Interviewer: The target is a kinesin light chain from Petrosaviidae: MSKDPKDQSVLMLHLAVTLYHLRQDEEAEKLALEVVQVREESFGKKSLPVGEALDCLVSIQTRLEREDSGILANLKRILSIQEELGCRNEEILTTLKKLLFYVNKMGLKDEKPALQRRLHYLKTRLKQRIPV

The starting antibody Fv is: VH: QVQLQQSDAELVKPGASVKISCKASGYTSTNNDIHWAKQKPEQGLEWIGYIDLDDGDSKYNEKFKGKATLTADKSSSTAYMQLNSLTSEDSAVYFCKRFEDDHWGQGTTLTVSS VL: DIQMTQSPASLSVSVGETVTITCRASENIYNQVAWYQQKQGKSPQLLVYAARYLIDGVPSRFSGSGSGTQYSLKINSLQSEDFGSYYCQHEYRYPWTFGGGTRLEIK

In silico complex, binder last:
């Protein structure tokens, strides 16, 4: 059996997702936090594996109703990773929508216009589907 | 198709007031913030503020508080900027724009002449 | 207020040259910067938002970059239609101040 932290983190994330679906959110959160840490150390803080783990963590923390500011910070990290690594527009759009939800919930009026502009142009690009 | 039509150029005397309009037409947007900017000849742009056409929420550059008053008429989709106590320093082209999708008005030239 | 220091103020260049315009923010603006082009007698037009995203229809010879307090607009292989004025504007915190502008002229 592999003792590689990278391989172990895959199994740990699957378990966190399973615990989340089983409504064992506190255990799921603990495990997702550990996955984020292991992947940060193994792949670097601005890596797709970290972004994937953070997305799982955000889903768990949203259902647990954790502090909005912490969830918002994690969403900003996910977006930064997606933009740096050139992720698909559909993935970026999903993250932007989550960001806008929390910005609205927290009353952060100064941050809202920039997100709405980004959402507008991204939606427009997806509708046009420019051929290559 | 979104368009922003601004009112015609104004020639006014010092001390007067003027009200510039910015009528939005076209599709409904999730963000209807109308931003205003001032541009003096051979100079750059200054941000004045914005007003939300839907609920009237506004913010001002502190430099323009007391000089400019932003209002909105939701039923006609029109934003207004009133400029008070005019001096020659207020002579400029004034632009409105819808922020979300960057549709600009054509500009309104204000000339304050003694 | 956040100040945007734009340079150069003017630039005289030939078609085909590469141009870089810079804006320095007085504090971190977290990539919340827009770049505008303004032709003489016209309204400004948005070229780049969020520091790096080109508006559809803007030629790929334009690119935006930067982070933190330092941001740039680059024009590769300048074309005759690119001459005019360019402005940065931050969108991080009100008031949304503009840079001083860059006038790009034919040499």
């Amino acid at each position: 059996m592999s003792k590689d932290p990278k391989d172990q983190s895959v199994l740990m994330l699957h378990l966190a997702v399973t615990l989340y679906h089983l409504r064992q959110d506190e255990e799921a959160e603990k495990l997702a936090l550990e996955v984020v840490q292991v992947r940060e150390e193994s792949f670097g803080k601005k890596s797709l594996p970290v972004g994937e783990a953070l997305d799982c963590l955000v889903s768990i923390q949203t259902r647990l109703e954790r502090e909005d500011s912490g969830i918002l910070a994690n969403l900003k990290r996910i977006l930064s990773i997606q933009e740096e690594l050139g992720c698909r527009n559909e993935e970026i759009l999903t993250t932007l929508k989550k960001l806008l939800f929390y910005v609205n919930k927290m009353g952060l009026k100064d941050e809202k216009p920039a997100l709405q502009r980004r959402l507008h142009y991204l939606k427009t690009r997806l509708k046009q589907r420019i051929p290559v | 198709q979104v368009q922003l039509q601004q009112s015609d150029a104004e020639l006014v005397k010092p001390g007067a007031s003027v009200k510039i309009s910015c009528k939005a037409s076209g599709y409904t947007s999730t963000n209807n913030d109308i931003h205003w900017a001032k541009q003096k000849p051979e100079q750059g742009l200054e941000w004045i503020g914005y007003i939300d056409l839907d609920d009237g929420d506004s913010k001002y550059n502190e430099k323009f508080k007391g000089k400019a008053t932003l209002t909105a008429d939701k039923s006609s989709s029109t934003a207004y900027m009133q400029l008070n106590s005019l001096t020659s320093e207020d002579s400029a082209v004034y632009f409105c724009k819808r922020f979300e999708d960057d549709h600009w008005g054509q500009g309104t030239t204000l000339t304050v002449s003694s | 207020d956040i100040q945007m220091t734009q340079s150069p103020a003017s630039l005289s260049v030939s078609v085909g040259e590469t141009v870089t315009i810079t804006c320095r923010a007085s504090e971190n603006i977290y990539n919340q910067v827009a770049w505008y082009q303004q032709k003489q007698g016209k309204s400004p037009q948005l070229l780049v938002y969020a520091a790096r995203y080109l508006i559809d229809g803007v030629p790929s010879r334009f690119s935006g970059s930067g982070s933190g307090t330092q941001y740039s607009l680059k024009i590769n292989s300048l074309q005759s239609e690119d001459f005019g004025s360019y402005y940065c504007q931050h969108e991080y915190r009100y008031p949304w101040t503009f840079g001083g502008g860059t006038r790009l002229e034919i040499k």

Designer: All structures and outcomes here come from a prediction model rather than measurement, and real binding may differ.

Interviewer: The first mutant is H:D101Y/L:D56T, with H: and L: marking the sequentially numbered heavy and light chains, and target residues unprefixed. H:D101 lies against H120 and hydrogen-bonds to Y121 through its backbone, while L:D56 forms a salt bridge with R125. What happens?

Designer: Predicted binding is much weaker than for the parent, the best design so far. The model cannot place the mutant reliably. Threonine cannot keep the salt bridge, which may contribute.

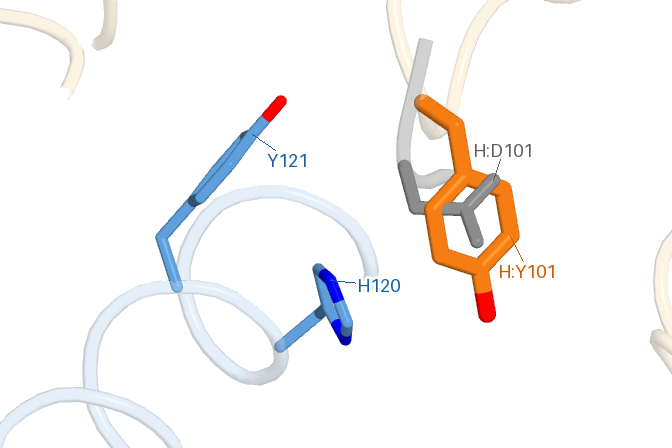
H:D101Y beside H120 and Y121, with the old side chain gray, the new one orange and target residues blue. Only one of the repeated predictions is pictured each time, with dashes for its possible hydrogen bonds; the text goes by what most predictions agree on, which may be fewer bonds.

Interviewer: What about H:N31R/L:Y94R? H:N31 hydrogen-bonds to Q116, and L:Y94 rests on D110.

Designer: The pair is predicted to be very damaging. Arginine near D110 sounds attractive, but no dependable pose emerges. Perhaps added positive charge suits this basic stretch of target poorly.

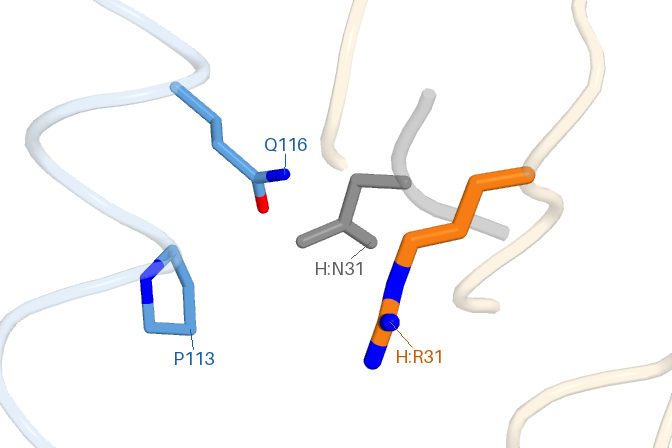
H:N31R with P113 and Q116.

Interviewer: H:D101V/L:Y94K changes the aspartate by H120 and Y121 and the tyrosine on D110. How does it fare?

Designer: Predicted affinity is lower, and the placement is again uncertain. Like the earlier mutants, it makes the antibody more positive, a possible shared cause.

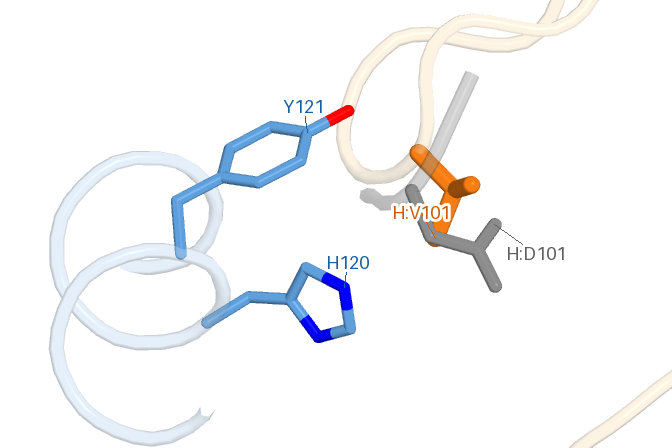
H:D101V with H120 and Y121.

Interviewer: H:Y27F/L:Y49F removes two hydroxyls. H:Y27 only grazes H120, while the framework residue L:Y49 sits against R117, R118 and Y121.

Designer: This is predicted to improve binding greatly, and it becomes the parent. L:F49 keeps those neighbors, and H:F27 makes no consistent contact. H:F99 gains A114, L:Y30 reaches K76 and L:Q32 hydrogen-bonds to R118, while H:N31 loses its hold on Q116 and H:E100 leaves H120. Dropping the hydroxyl at L:49 may let the interface settle differently, though neither swap is tested alone.

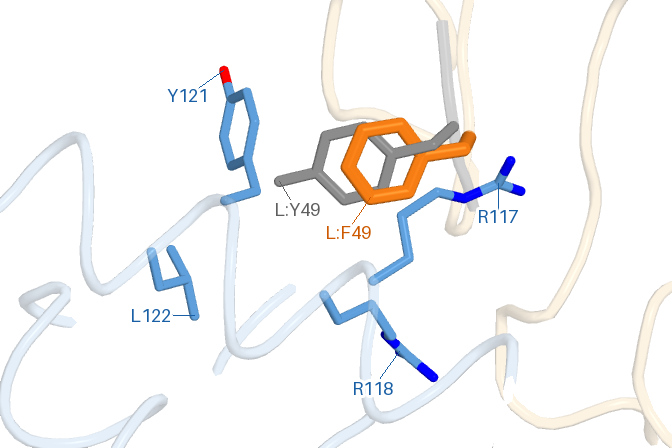
L:Y49F among R117, R118, Y121 and L122.

Interviewer: And H:N31H/L:E91W? H:N31 now just brushes Q116, and L:E91 forms a salt bridge with R117.

Designer: Predicted affinity is far lower, with no trustworthy pose. Tryptophan replaces the charge partner of R117 with a bulky neutral ring, a likely cost.

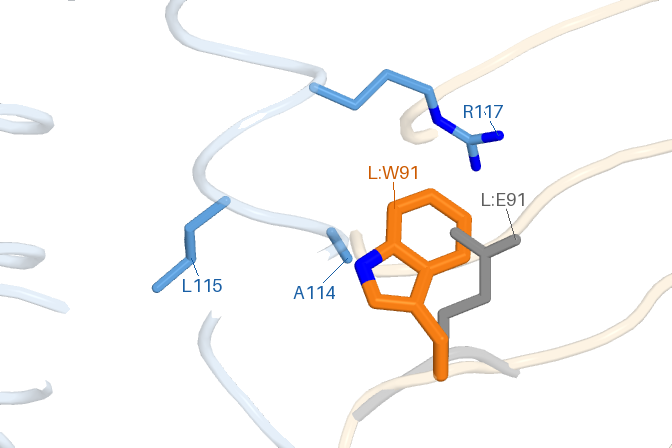
L:E91W laid onto the parent's pose, with A114, L115 and R117.

Interviewer: Take L:F49Y/L:Y53W. L:F49 contacts R117, R118 and Y121. L:Y53, in CDR-L2, hydrogen-bonds to E83 and lies against Y121 and L122.

Designer: It is predicted to impair binding severely. L:Y49 adds a hydrogen bond to R118, but L:Q32 loses its own, and L:Y30 leaves K76. L:W53 still bonds to E83, trading Y121 and L122 for I92 and R118. The earlier gains partly unwind, possibly because the hydroxyl competes for R118 in this mutant.

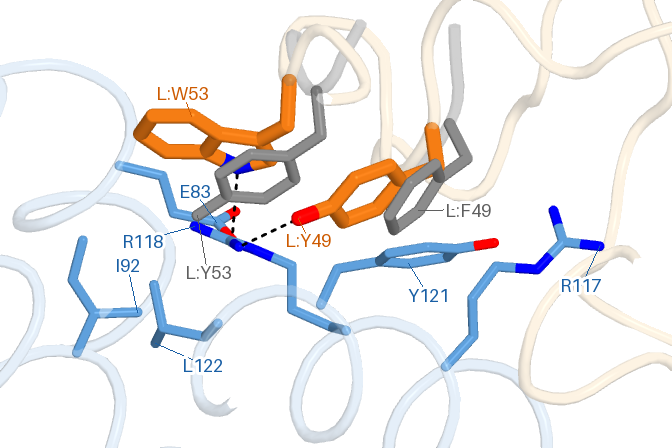
L:Y53W and L:F49Y with E83, I92, R117, R118, Y121 and L122.

Interviewer: In L:Y30F/L:W96Y, the old tyrosine touches K76 and the tryptophan touches P113. What is the result?

Designer: The swaps are predicted to be advantageous, so both carry forward into the parent. L:F30 stays on K76, suggesting that the ring suffices there. L:Y96 exchanges the P113 contact for a hydrogen bond to the D110 backbone, which may help anchor CDR-L3. Either swap could be responsible.

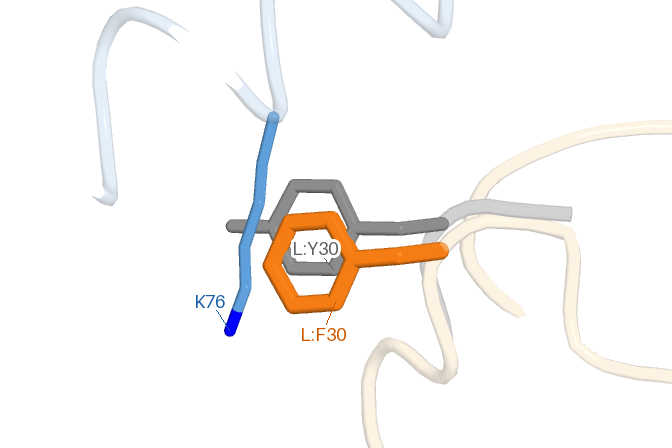
L:Y30F beside K76.

Interviewer: How about L:Y53W/L:R93K? L:Y53 bonds to E83 and touches Y121. L:R93 lies on D110 and forms a salt bridge with E111, close to the like-charged K76.

Designer: Predicted binding is weaker. L:W53 sits on Y121 and L122 without the E83 bond, and L:K93 keeps only D110. Both swaps look conservative, yet each gives up an acidic partner, which probably matters.

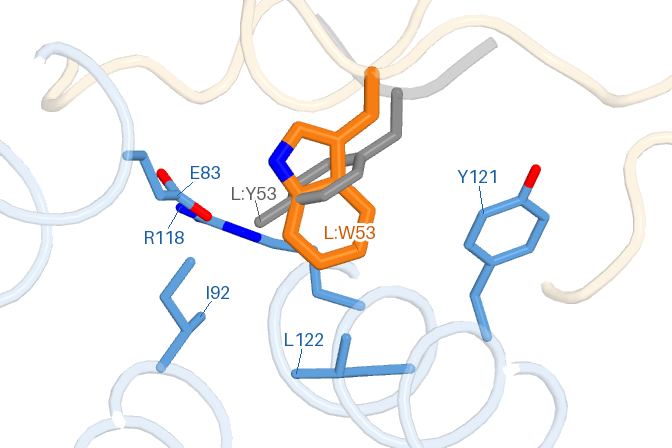
L:Y53W with E83, I92, R118, Y121 and L122.

Interviewer: L:Y53R/L:Y96G replaces the tyrosines that bond to E83 and to the D110 backbone.

Designer: That is predicted to be highly damaging, and no reliable pose is found. Arginine could pair with E83 in principle, but R125 nearby may repel it, and glycine has no side chain to reach D110.

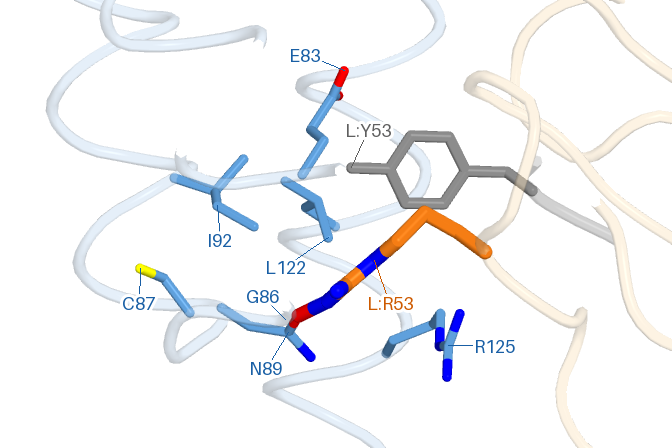
L:Y53R with E83, I92, L122 and R125.

Interviewer: What of H:F99G/L:E91D? H:F99, in CDR-H3, covers P113, A114 and R117, with a backbone hydrogen bond to R117. L:E91 pairs with that same arginine.

Designer: Predicted affinity is much lower. The backbone bond and the R117 salt bridge both survive, but the ring's packing vanishes, and L:R93 loses E111. I infer that those polar links need the surrounding nonpolar contact, although the shorter acid may also hurt.

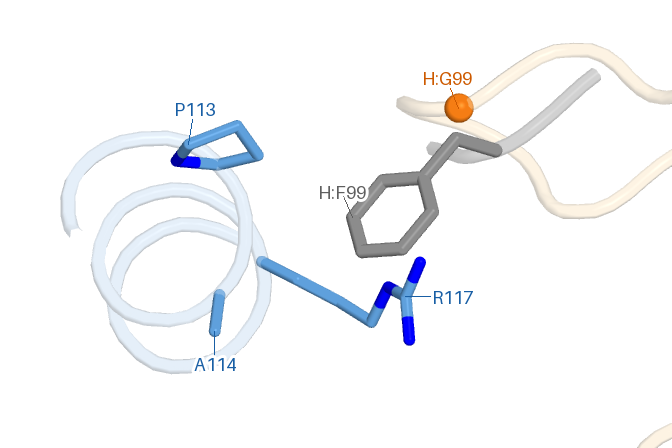
H:F99G with P113, A114 and R117.

Interviewer: Consider L:Y53N/L:Y94L. L:Y53 engages E83 and Y121, while L:Y94 rests on D110 and bonds to it through the backbone.

Designer: Binding is predicted to be far weaker. L:N53 bonds to R125 instead, and L:L94 touches D110 without the hydrogen bond. L:D56 loses R125 and L:F49 loses R117, despite heavy-chain gains at Q116 and H120. Asparagine is probably too short to span E83 and Y121.

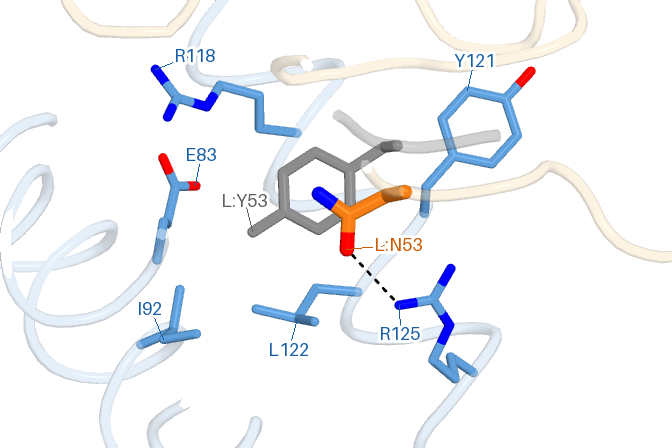
L:Y53N with E83, Y121 and R125.

Interviewer: And L:A50P/L:Y92W? L:A50 touches R118, and L:Y92 hydrogen-bonds to K76 while lying against E111.

Designer: These are predicted to be tolerated, with about the same affinity, so the parent stays. L:P50 still meets R118, L:W92 leans on K76, and the antibody shifts. A new salt bridge from H:K59 to D110, among other gains, may offset L:Y53 losing its E83 bond and Y121 contact.

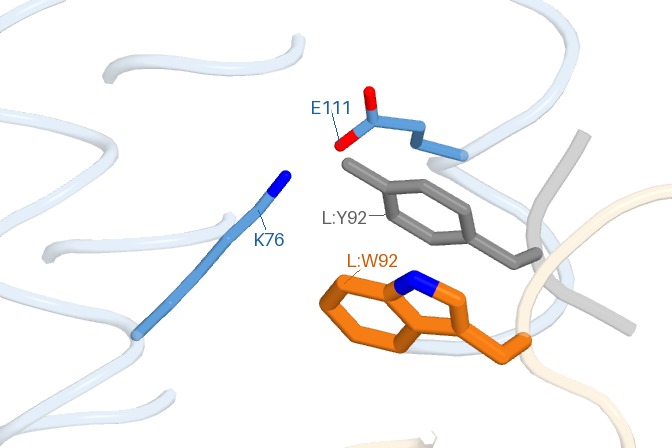
L:Y92W with K76 and E111.

Interviewer: H:K97R/L:Y94P alters the lysine near the like-charged R117 and the tyrosine whose backbone bonds to D110.

Designer: Predicted affinity is sharply lower. H:R97 leaves the repulsion in place. L:P94 touches D110 without the bond, and neighboring L:R93 loses D110 and E111, though H:K59 picks up D110. Proline may distort CDR-L3.

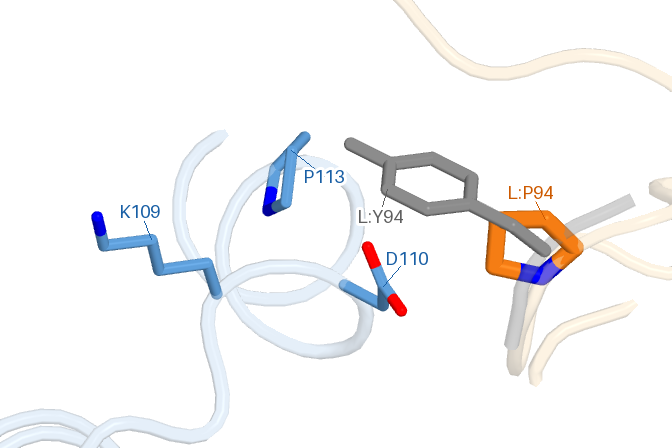
L:Y94P with K109, D110 and P113.

Interviewer: What about L:F49Y/L:R93G, changing the ring against R117, R118 and Y121 and the arginine on D110 and E111?

Designer: It is predicted to impair binding badly, leaving the pose unresolved. Glycine removes the E111 salt bridge and may loosen the loop, but its effect cannot be separated from the hydroxyl's.

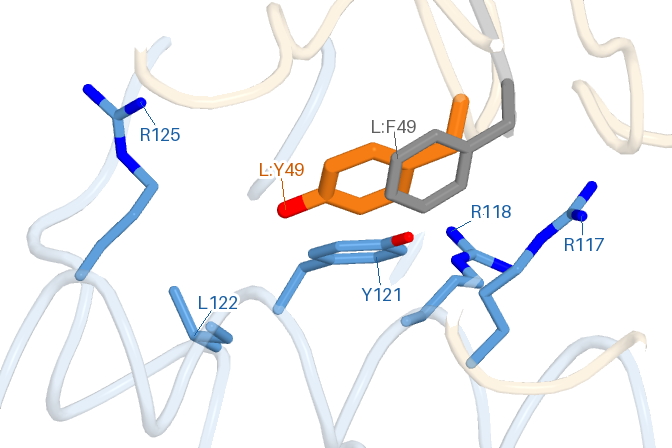
L:F49Y with R117, R118, Y121, L122 and R125.

Interviewer: L:F49Y/L:R93K changes the same contacts but keeps a positive charge by E111.

Designer: Predicted binding is again much weaker. The antibody moves, L:Y49 retains only Y121, and L:K93 finds no stable partner. Charge alone seems insufficient at L:93, as lysine misses E111 in both mutants containing it.

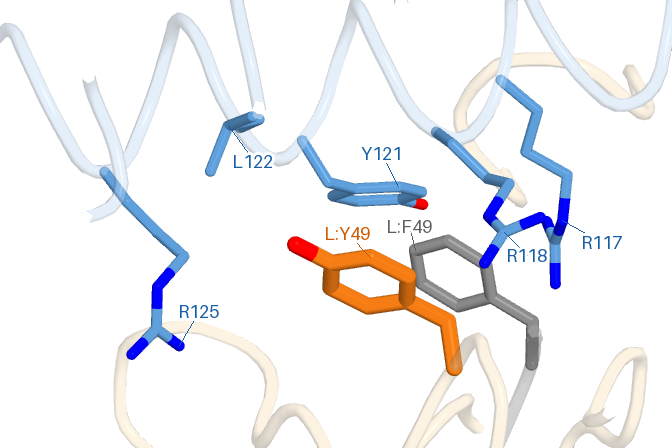
L:F49Y alongside R117, R118 and Y121.

Interviewer: And L:Q32E/L:F49Y? L:Q32 hydrogen-bonds to R118, which L:F49 also touches, along with R117 and Y121.

Designer: Predicted affinity is lower. L:E32 gains a salt bridge to R118 and touches A114, but L:Y49 loses R117 and L:Y53 loses Y121. Every mutant restoring L:Y49 fares worse, which points toward phenylalanine, although another swap always accompanies it.

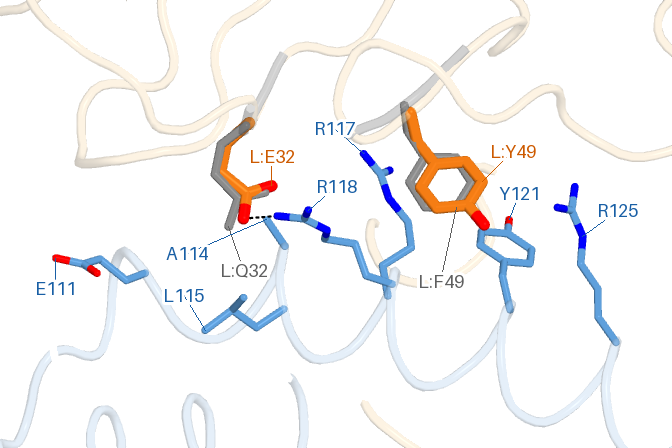
L:F49Y and L:Q32E with A114, R117, R118 and Y121.

Interviewer: How does L:A50L/L:R52F fare? L:A50 sits against R118, and L:R52 against E84.

Designer: The pair is predicted to be very damaging, with no credible pose to explain why. Leucine may crowd R118 where the compact proline fits, and phenylalanine removes a positive charge beside E83 and E84.

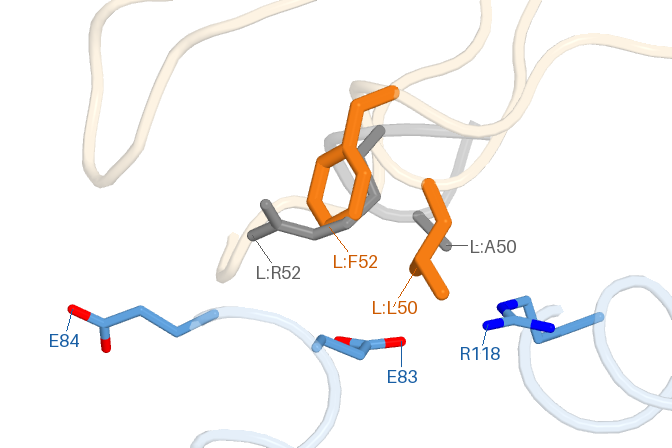
L:A50L and L:R52F with E83, E84 and R118.

Interviewer: Which design comes out best overall?

Designer: H:Y27F/L:Y30F/L:Y49F/L:W96Y, whose predicted binding is far stronger than the starting antibody's, with moderate confidence in the interface. Its sequence is: VH: QVQLQQSDAELVKPGASVKISCKASGFTSTNNDIHWAKQKPEQGLEWIGYIDLDDGDSKYNEKFKGKATLTADKSSSTAYMQLNSLTSEDSAVYFCKRFEDDHWGQGTTLTVSS VL: DIQMTQSPASLSVSVGETVTITCRASENIFNQVAWYQQKQGKSPQLLVFAARYLIDGVPSRFSGSGSGTQYSLKINSLQSEDFGSYYCQHEYRYPYTFGGGTRLEIK

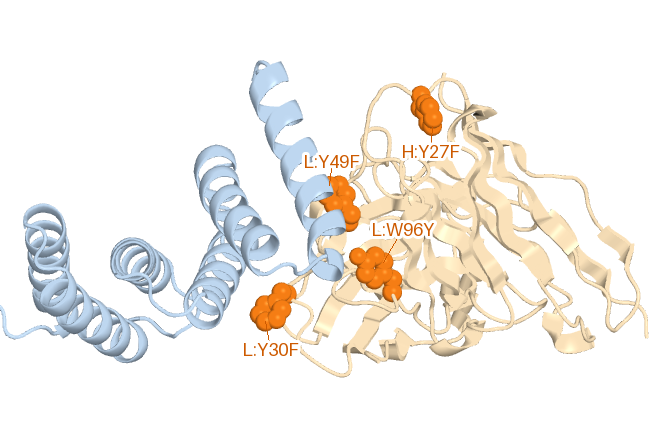
The final complex, with the target pale blue, the antibody pale orange and side chains that differ from the start as orange spheres.

Interviewer: So what does this target want from a binder?

Designer: The predictions favor aromatic rings and well-placed polar groups along the helical stretch from D110 to R125, supplied mostly by the light chain. Phenylalanine at H:99 covers P113, A114 and R117, and phenylalanine at L:49 meets R117, R118 and Y121. Acids at L:91 and L:56 pair with R117 and R125, while glutamine at L:32 and a compact residue at L:50 suit R118. Tyrosine at L:53 links E83 to Y121, and rings at L:30 and L:92 meet K76. For D110 and E111, the preference is arginine at L:93 with tyrosines at L:94 and L:96.

Since the swaps come in pairs, individual preferences remain inferences. The predictions argue against adding positive charge, restoring the L:49 hydroxyl, replacing contact side chains with glycine, or substituting L:Y53, L:R93 or L:Y94, even with similar residues.